Q: The target is [ribosomal protein bS18]-alanine N-acetyltransferase from a Gammaproteobacteria bacterium.

Target sequence: MAADPSLGAIRFRAMGGLDLDTVVKIETESYEFPWLRRTFEDCLTASYECWIGELLGREERDEIIGHGILNVSADEAHLLNICVKKQSQGRGFGRDIVGYLIDRAKAKRAQTMFLEVRPSNAIARELYDSVGFRQIGIRKGYYPALEGREDGLVLALSLDGE

Starting minibinder: SKELEKALKKEEKMLKRVIESIYQENGKAKKLLEDFKKEAKNAKTNKELRKVLMKYAKKVMEFVDKEGGGLTVYYYFARDIYRAAKKYE

Predicted starting complex, target first:
């Protein structure tokens, strides 16, 4: 065990309305085409799986470092939004958030998780591949881009485990 | 029943918000919003409102499919509304 296992550990908690100023800030700083604040509000109202990742801080100061939004309906889950604060990227937190959302999907008895990802997002693609997502399709021109549009890769992960 | 009416009104409010959000995102869907509001207002029974919700949730899903990404979350909101309305008789 490390000297203090809580240092640098990510804790997950339900997103609430009071988190939205920070969530929107992180989202806007990380994406060229961020979700609207209203979109996060609607996820909360619809009782989607809306989660905050926090680093346990020294001196009682926790830090929100990312968020994840999951829809679970029937036996399907959809990873709709995931974001790690720019200053915290490259430290494995994206994997931690994906792993937590997978755990949530399994807890709700989903059998398959789906997501879309930009081909140009090599870091996310490597993460999803390492977790076991496989590509099942392409949506042409799916994402907006500064000049034209970018395809969206459709990935799936089987959650059926013994 | 009163519980069914309440549930359908909740879905109506959500679908209205979804269409409003699409309009805010790209300036499209104004007519879809106006048509939905008119038909929902004119629905006099739970059965009629359920049908209006299923109709317009499907129209939203089709709209998002044609207009592409960036609107994907709205597709899933609409799909959930469609499924909820279909589940009620």
């Amino acid at each position: 065990m490390a000297a203090d296992p809580s240092l640098g550990a990510i804790r997950f908690r339900a997103m609430g309305g009071l988190d939205l100023d920070t969530v929107v800030k992180i989202e806007t700083e990380s994406y060229e085409f961020p979700w609207l604040r209203r979109t996060f509000e609607d996820c909360l109202t619809a009782s989607y799986e809306c989660w905050i990742g926090e680093l346990l801080g020294r001196e009682e100061r926790d830090e929100i470092i990312g968020h994840g939004i999951l829809n679970v309906s029937a036996d399907e889950a959809h990873l709709l939004n995931i974001c790690v604060k720019k200053q915290s990227q490259g430290r494995g937190f994206g994997r931690d958030i994906v792993g937590y959302l997978i755990d949530r999907a399994k807890a709700k008895r989903a059998q398959t998780m789906f997501l879309e990802v930009r081909p140009s997002n090599a870091i996310a693609r490597e993460l999803y591949d390492s977790v076991g997502f496989r590509q099942i399709g392409i949506r042409k021109g799916y994402y907006p881009a500064l000049e034209g549009r970018e395809d969206g890769l459709v990935l799936a992960l089987s959650l059926d485990g013994e | 029943s009163k519980e069914l009416e309440k549930a359908l009104k909740k879905e109506e409010k959500m679908l209205k918000r979804v269409i409003e959000s699409i309009y805010q995102e790209n300036g499209k869907a104004k007519k879809l919003l106006e048509d939905f509001k008119k038909e929902a207002k004119n629905a006099k029974t739970n059965k009629e409102l359920r049908k209006v919700l299923m109709k317009y949730a499907k129209k939203v899903m089709e709209f998002v499919d044609k207009e592409g990404g960036g609107l994907t979350v709205y597709y899933y909101f609409a799909r959930d509304i469609y499924r909820a309305a279909k589940k009620y008789e």

A: Every structure and effect on binding described here is computed, not measured.

Q: What does R17Y+R79F do to the starting binder?

A: The pair is predicted to impair binding severely, so the starting design remains the current lead. Binder R17, in helix 1, forms salt bridges with target E41 and D42, despite lying against the like-charged target R38. Binder R79, in helix 4, has no consistent partner. Tyrosine cannot replace those salt bridges, which may matter, but the variant cannot be placed reliably on the target, and neither substitution can be blamed alone.

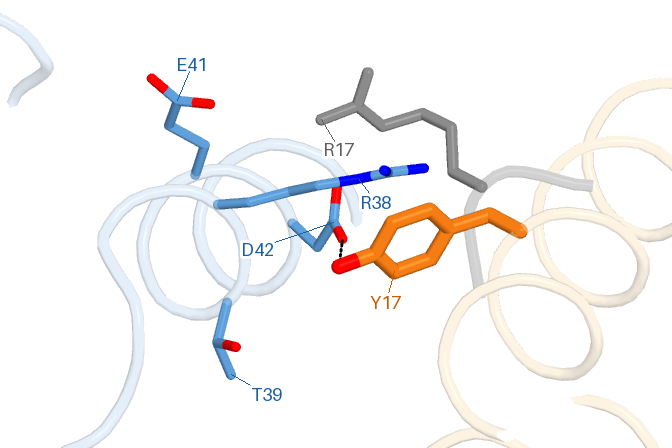
Binder R17Y, with the old side chain in gray, the new one in orange, and target R38, T39, E41 and D42 in blue. Each close-up shows one of several predicted models, with close polar atoms joined by dashes; only those that persist from model to model count as bonds in the text.

Q: How about N46P, in the binder's helix 3?

A: Predicted binding is essentially unchanged, and the substitution is not kept. Neither asparagine nor proline engages the target here. Proline often disrupts a helix, but this position appears to tolerate it.

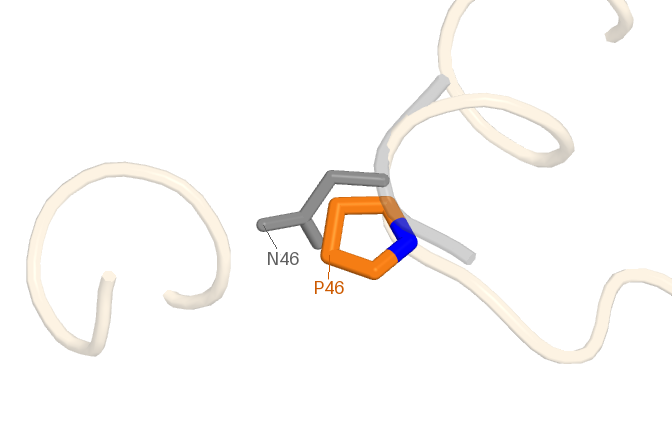
Binder N46P, with no target residue near enough to show.

Q: What happens with F77Y+R83K, both in helix 4?

A: This variant is predicted to bind more weakly and is dropped. Binder F77 rests against target D42, C43 and Y48. Tyrosine keeps the backbone hydrogen bond to Y48, but its ring lies against target D42 and A46. Binder K83 preserves the arginine's hydrogen bond to target S73. The added hydroxyl may fit poorly near target C43 and Y48, though the lysine could also contribute.

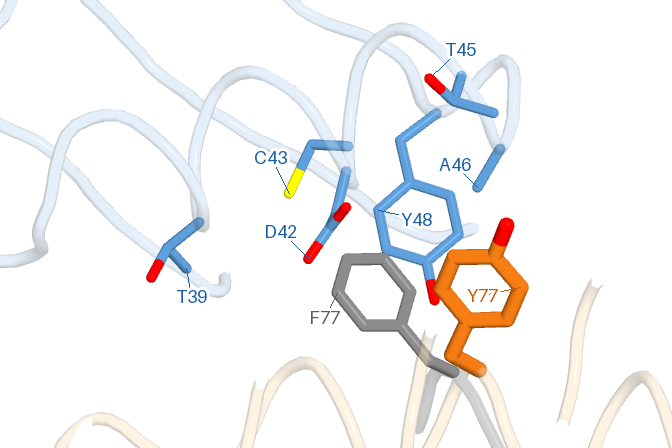
Binder F77Y among target D42, C43, A46 and Y48.

Q: And K10T, in helix 1?

A: It is expected neither to help nor to hurt, so the current lead stands. Binder K10 only grazes target T45, and threonine makes no lasting contact, suggesting that little depends on this lysine.

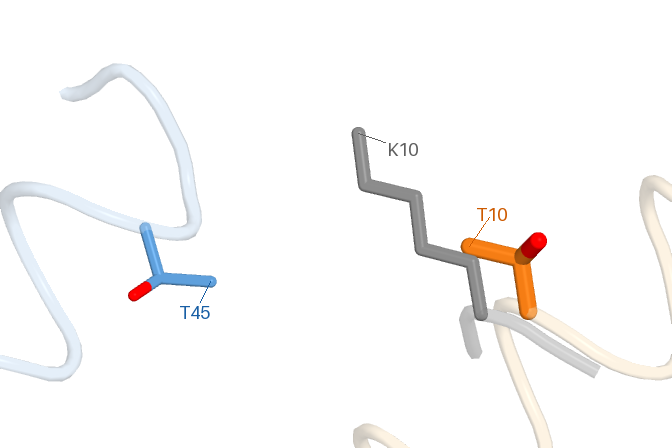
Binder K10T beside target T45.

Q: How does Y74S+D80S, in helix 4, fare?

A: It is expected to hurt and is set aside. Binder Y74 leans on target T39 and hydrogen-bonds to it, while binder D80 hydrogen-bonds to target Y48 and N71. The serines seem too short for these jobs: S74 loses contact and S80 only skims the surface. The trial does not separate their costs.

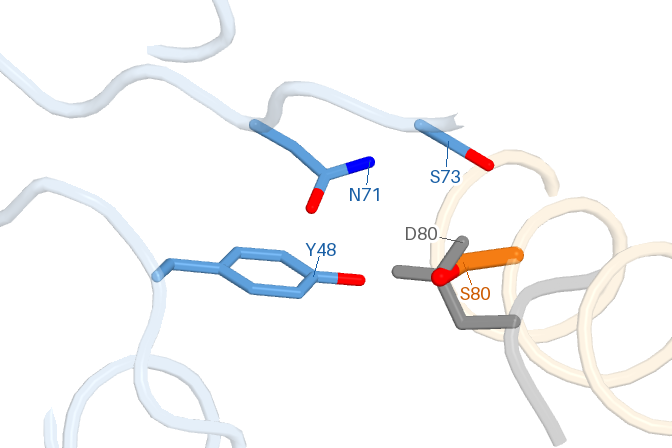
Binder D80S with target Y48, N71 and S73.

Q: What comes of E25Y+K59L?

A: Together they are predicted to improve binding, and this becomes the current lead. In helix 1, binder E25 hardly reaches target L36, whereas tyrosine settles against it, and an aromatic ring is a more natural neighbor for leucine than a carboxylate is. Binder S21 and Y74 also gain hydrogen bonds to target D42. Position 59, in helix 3, stays out of contact. The tyrosine is the more visible explanation, but this trial cannot assign the credit.

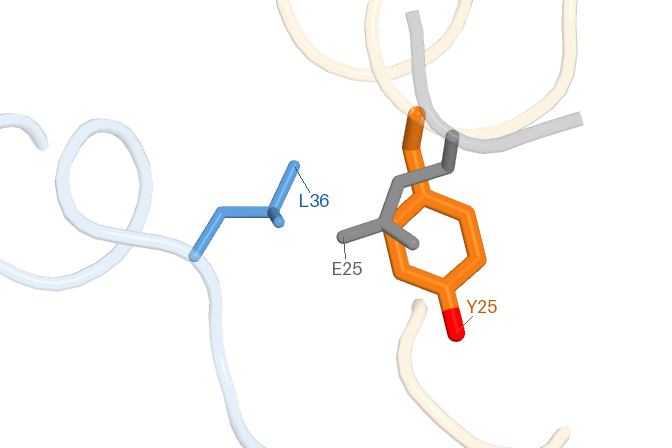
Binder E25Y next to target L36.

Q: What does S21W+Y74N do on that background?

A: The variant is predicted to bind much more weakly and is discarded. Binder S21, in helix 1, hydrogen-bonds to target R38 and D42; tryptophan gives that up to lie against target W35, L36 and T39. Meanwhile, binder N74 retains none of the tyrosine's packing or hydrogen bonding with target T39 and D42. Binder D80 also loses its bonds to target N71 and S73, so the disturbance seems to spread along helix 4.

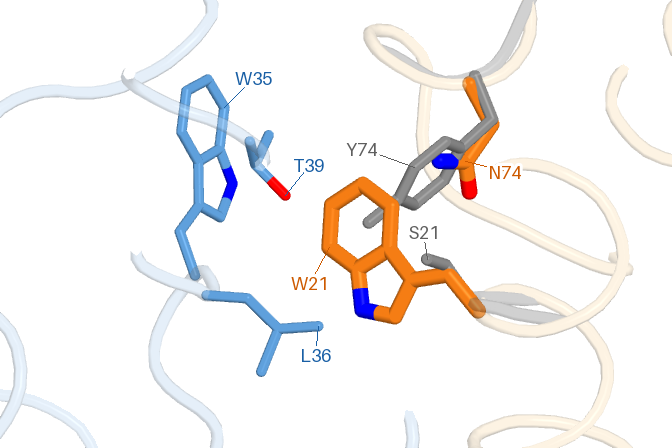
Binder S21W+Y74N near target W35, L36 and T39, with the old binder overlaid on the new pose.

Q: What about Y76V, in helix 4?

A: It is predicted to improve binding greatly and joins the current lead. Binder Y76 contacts target H78 and L80 and hydrogen-bonds to H78 and E116. Valine forfeits those bonds and nestles against target Y48, N71 and H78. Elsewhere, binder T72 comes up against target H78, and binder Y25 gains hydrogen bonds to target T39 and the L36 backbone. A compact nonpolar side chain may let the helix seat better on the target's strands, with benefits across the interface that outweigh the lost bonds.

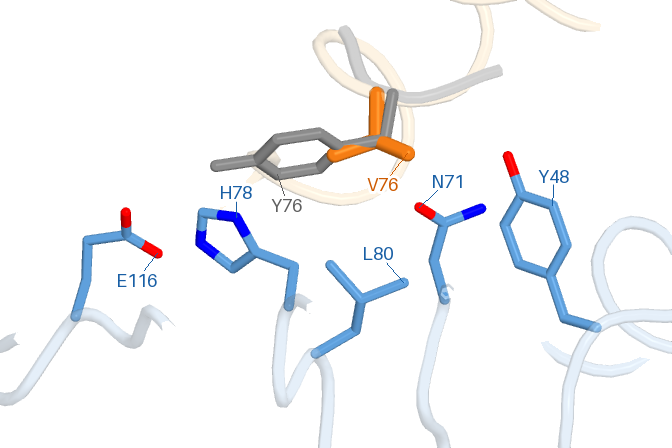
Binder Y76V with target Y48, N71, H78, L80 and E116.

Q: And D80N, a turn further along?

A: This version is predicted to bind more tightly and becomes the current lead. Both aspartate and asparagine hydrogen-bond to target N71 and S73, while binder R79 and R83 lose their bonds to those residues, so the contacts do not explain the gain. Possibly this uncharged polar patch prefers a neutral amide, which has the same reach and is less costly to shield from water.

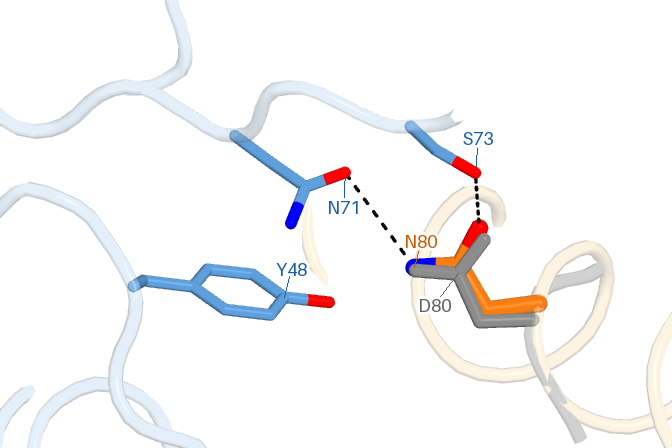
Binder D80N facing target Y48, N71 and S73.

Q: What is the effect of E20S+T72S?

A: Binding is expected to stay about level, and neither substitution is kept. In helix 1, binder E20 loses its salt bridge to target R38. In helix 4, binder T72 fits against target H78, L80 and E116; serine sheds that packing but still hydrogen-bonds to target E116 and, through the backbone, Y142. The salt bridge and the threonine's methyl group both look dispensable, at least when removed together.

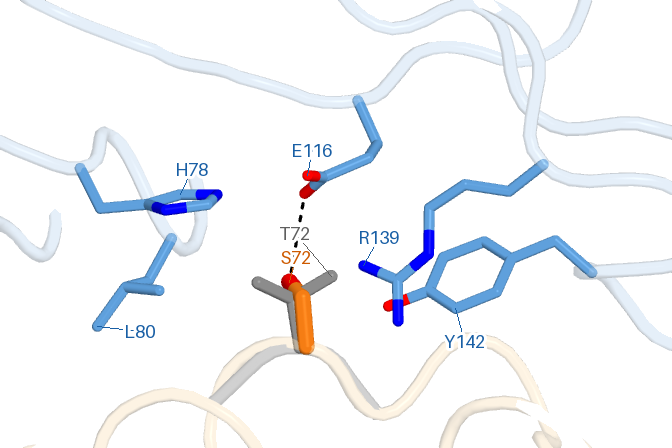
Binder T72S amid target H78, L80, E116, R139 and Y142.

Q: How does Y75S turn out?

A: No real change in binding is predicted, and the current lead stays. Binder Y75, in helix 4, merely brushes target R139, and serine falls out of contact. Even a large ring on an interface helix can apparently be spared when it meets so little of the target.

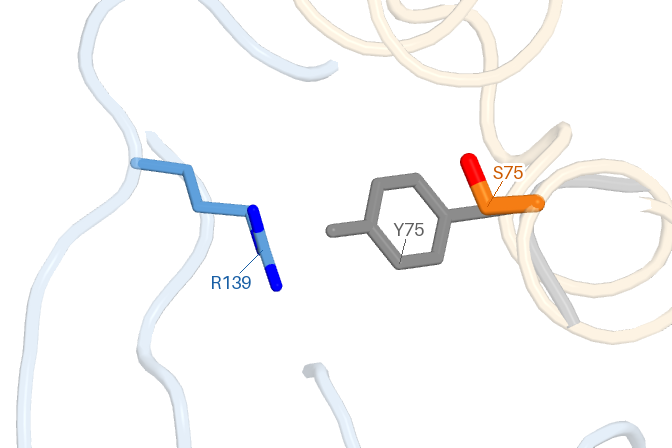
Binder Y75S near target R139.

Q: What about V64A, in helix 3?

A: It is expected to hurt badly, so valine stays. Binder V64 has only a glancing contact with target Y142, and losing that hardly explains the result. However, binder Y25 also loses its hydrogen bonds to target L36 and T39, and binder R17 no longer rests on target R38. Valine may support the binder's own fold, holding distant interface residues in position.

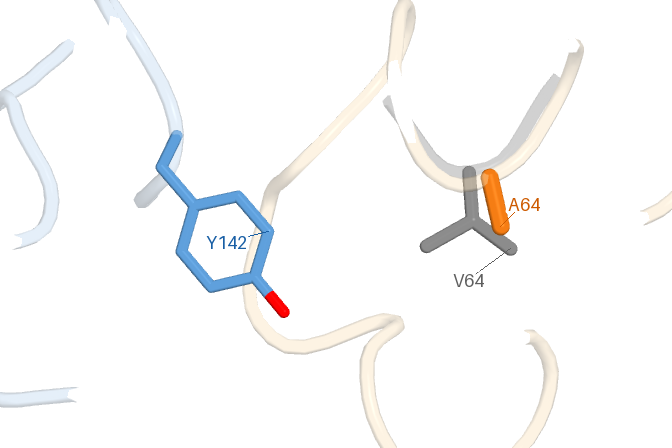
Binder V64A beside target Y142.

Q: What does F77W do?

A: Predicted binding is much the same, so phenylalanine is retained. Binder F77 covers target D42, C43, A46 and Y48. Tryptophan shifts toward target T45, still touching D42 and A46, and makes a backbone hydrogen bond to Y48. The patch seems to accept a larger aromatic ring without rewarding it.

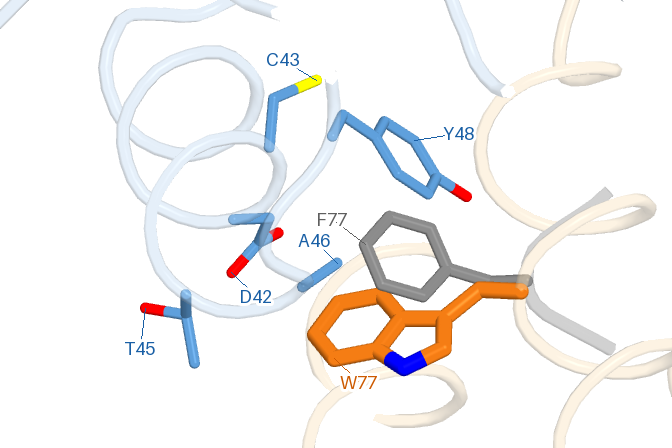
Binder F77W with target D42, C43, T45, A46 and Y48.

Q: And Y25K+F77M?

A: That combination is predicted to impair binding sharply and is not carried forward. Binder Y25 lies against target W35 and L36 and hydrogen-bonds to T39 and the L36 backbone; lysine holds on to none of them. Binder M77 keeps much of the ring's footprint, touching target D42, C43 and Y48. The contacts point toward position 25, but methionine may share the cost.

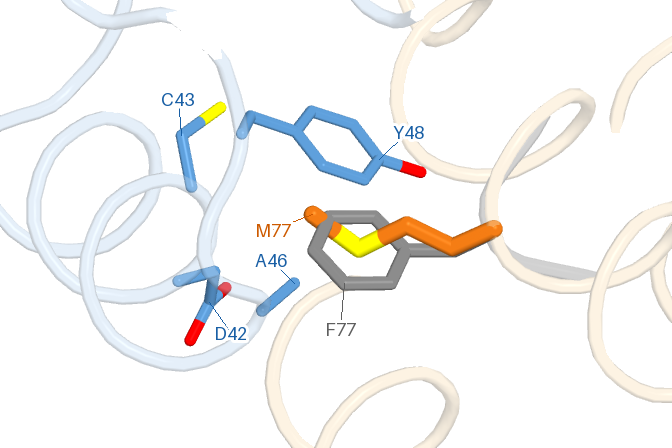
Binder F77M among target D42, C43, A46 and Y48.

Q: What happens with Y25F?

A: The binder is predicted to bind far more weakly, so tyrosine stays. Phenylalanine lacks only the hydroxyl, yet the packing against target W35 and L36 disappears along with the hydrogen bonds to target L36 and T39. This suggests that the hydroxyl anchors the ring, and that a hydrophobic side chain alone is not enough here.

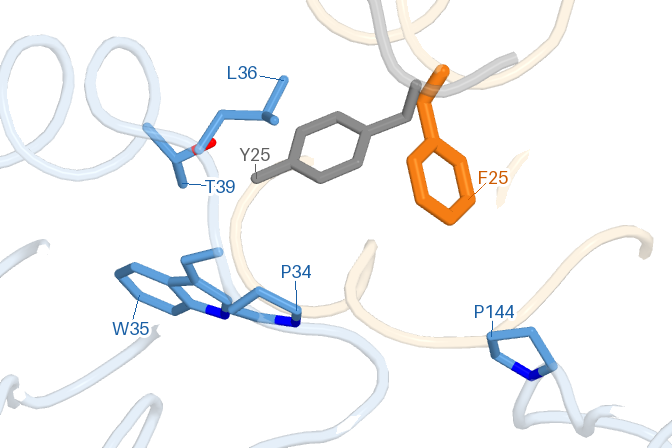
Binder Y25F with target P34, W35, L36, T39 and P144.

Q: What does D65G, in helix 3, do?

A: It is predicted to impair binding heavily, so aspartate is kept. Binder D65 forms a salt bridge with target R139, and glycine has no side chain to offer in its place. The backbone hydrogen bond between binder G70 and target Y142 also goes, as do binder Y25's bonds to target L36 and T39. The charge pair may pin this edge of the binder in place, and glycine's flexibility could also loosen the helix.

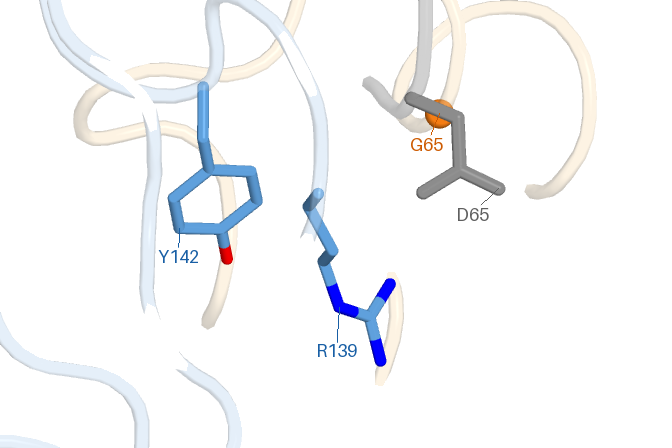
Binder D65G near target R139 and Y142.

Q: How does Y25K fare by itself?

A: It is expected to hurt, and the current lead is unchanged. Lysine finds a hydrogen bond to the backbone of target P34 but gives up the tyrosine's contacts with target W35, L36 and T39. That new bond may be why it costs less than phenylalanine. The setback is also smaller than with Y25K+F77M, suggesting that methionine adds to the damage in that pair.

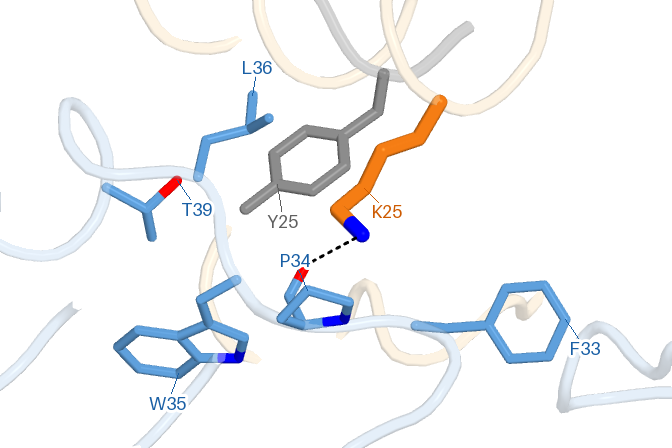
Binder Y25K with target F33, P34, W35, L36 and T39.

Q: Which design comes out best overall?

A: The one carrying E25Y+K59L+Y76V+D80N. It is predicted to bind far more tightly than the starting binder, and its interface is modelled with confidence.

Final sequence: SKELEKALKKEEKMLKRVIESIYQYNGKAKKLLEDFKKEAKNAKTNKELRKVLMKYAKLVMEFVDKEGGGLTVYYVFARNIYRAAKKYE

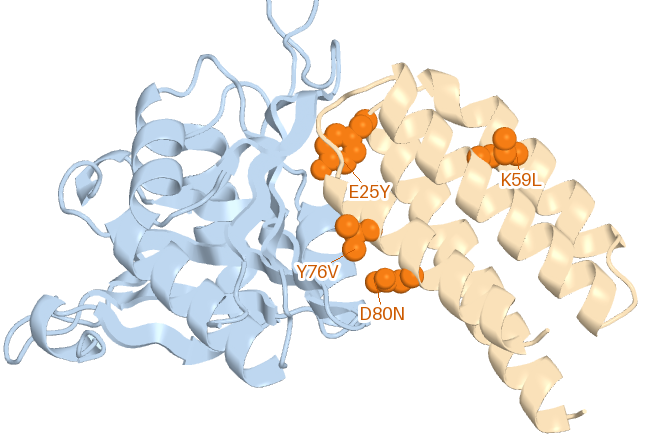
The whole final complex, with the target in pale blue, the binder in pale orange, and the side chains that differ from the start as orange spheres.

Q: What does this target want from a binder?

A: The predictions favor a closely seated helix 4, supported by helix 1. On helix 4, that means a compact valine at binder position 76 against target N71 and H78, a neutral asparagine at 80 bonding to target N71 and S73, and phenylalanine or tryptophan at 77 over target D42 and A46. Binder Y74, on target T39 and D42, also looks worth keeping, though it is only replaced in pairs.

On helix 1, they favor tyrosine at 25, with its ring on target W35 and L36 and its hydroxyl available for hydrogen bonds. Binder R17 and S21 supply polar partners for target D42, again with evidence only from paired substitutions. On helix 3, they favor aspartate at 65 opposite target R139, and valine at 64, probably as structural support.

The changes to avoid, by these predictions, are phenylalanine or lysine at binder position 25, a return to bulky tyrosine at 76, trimming the side chains at 64 or 65, and probably methionine at 77 or a short polar residue at 74. Binder positions 10, 46 and 75, which meet little or none of the target, tolerate the substitutions tried.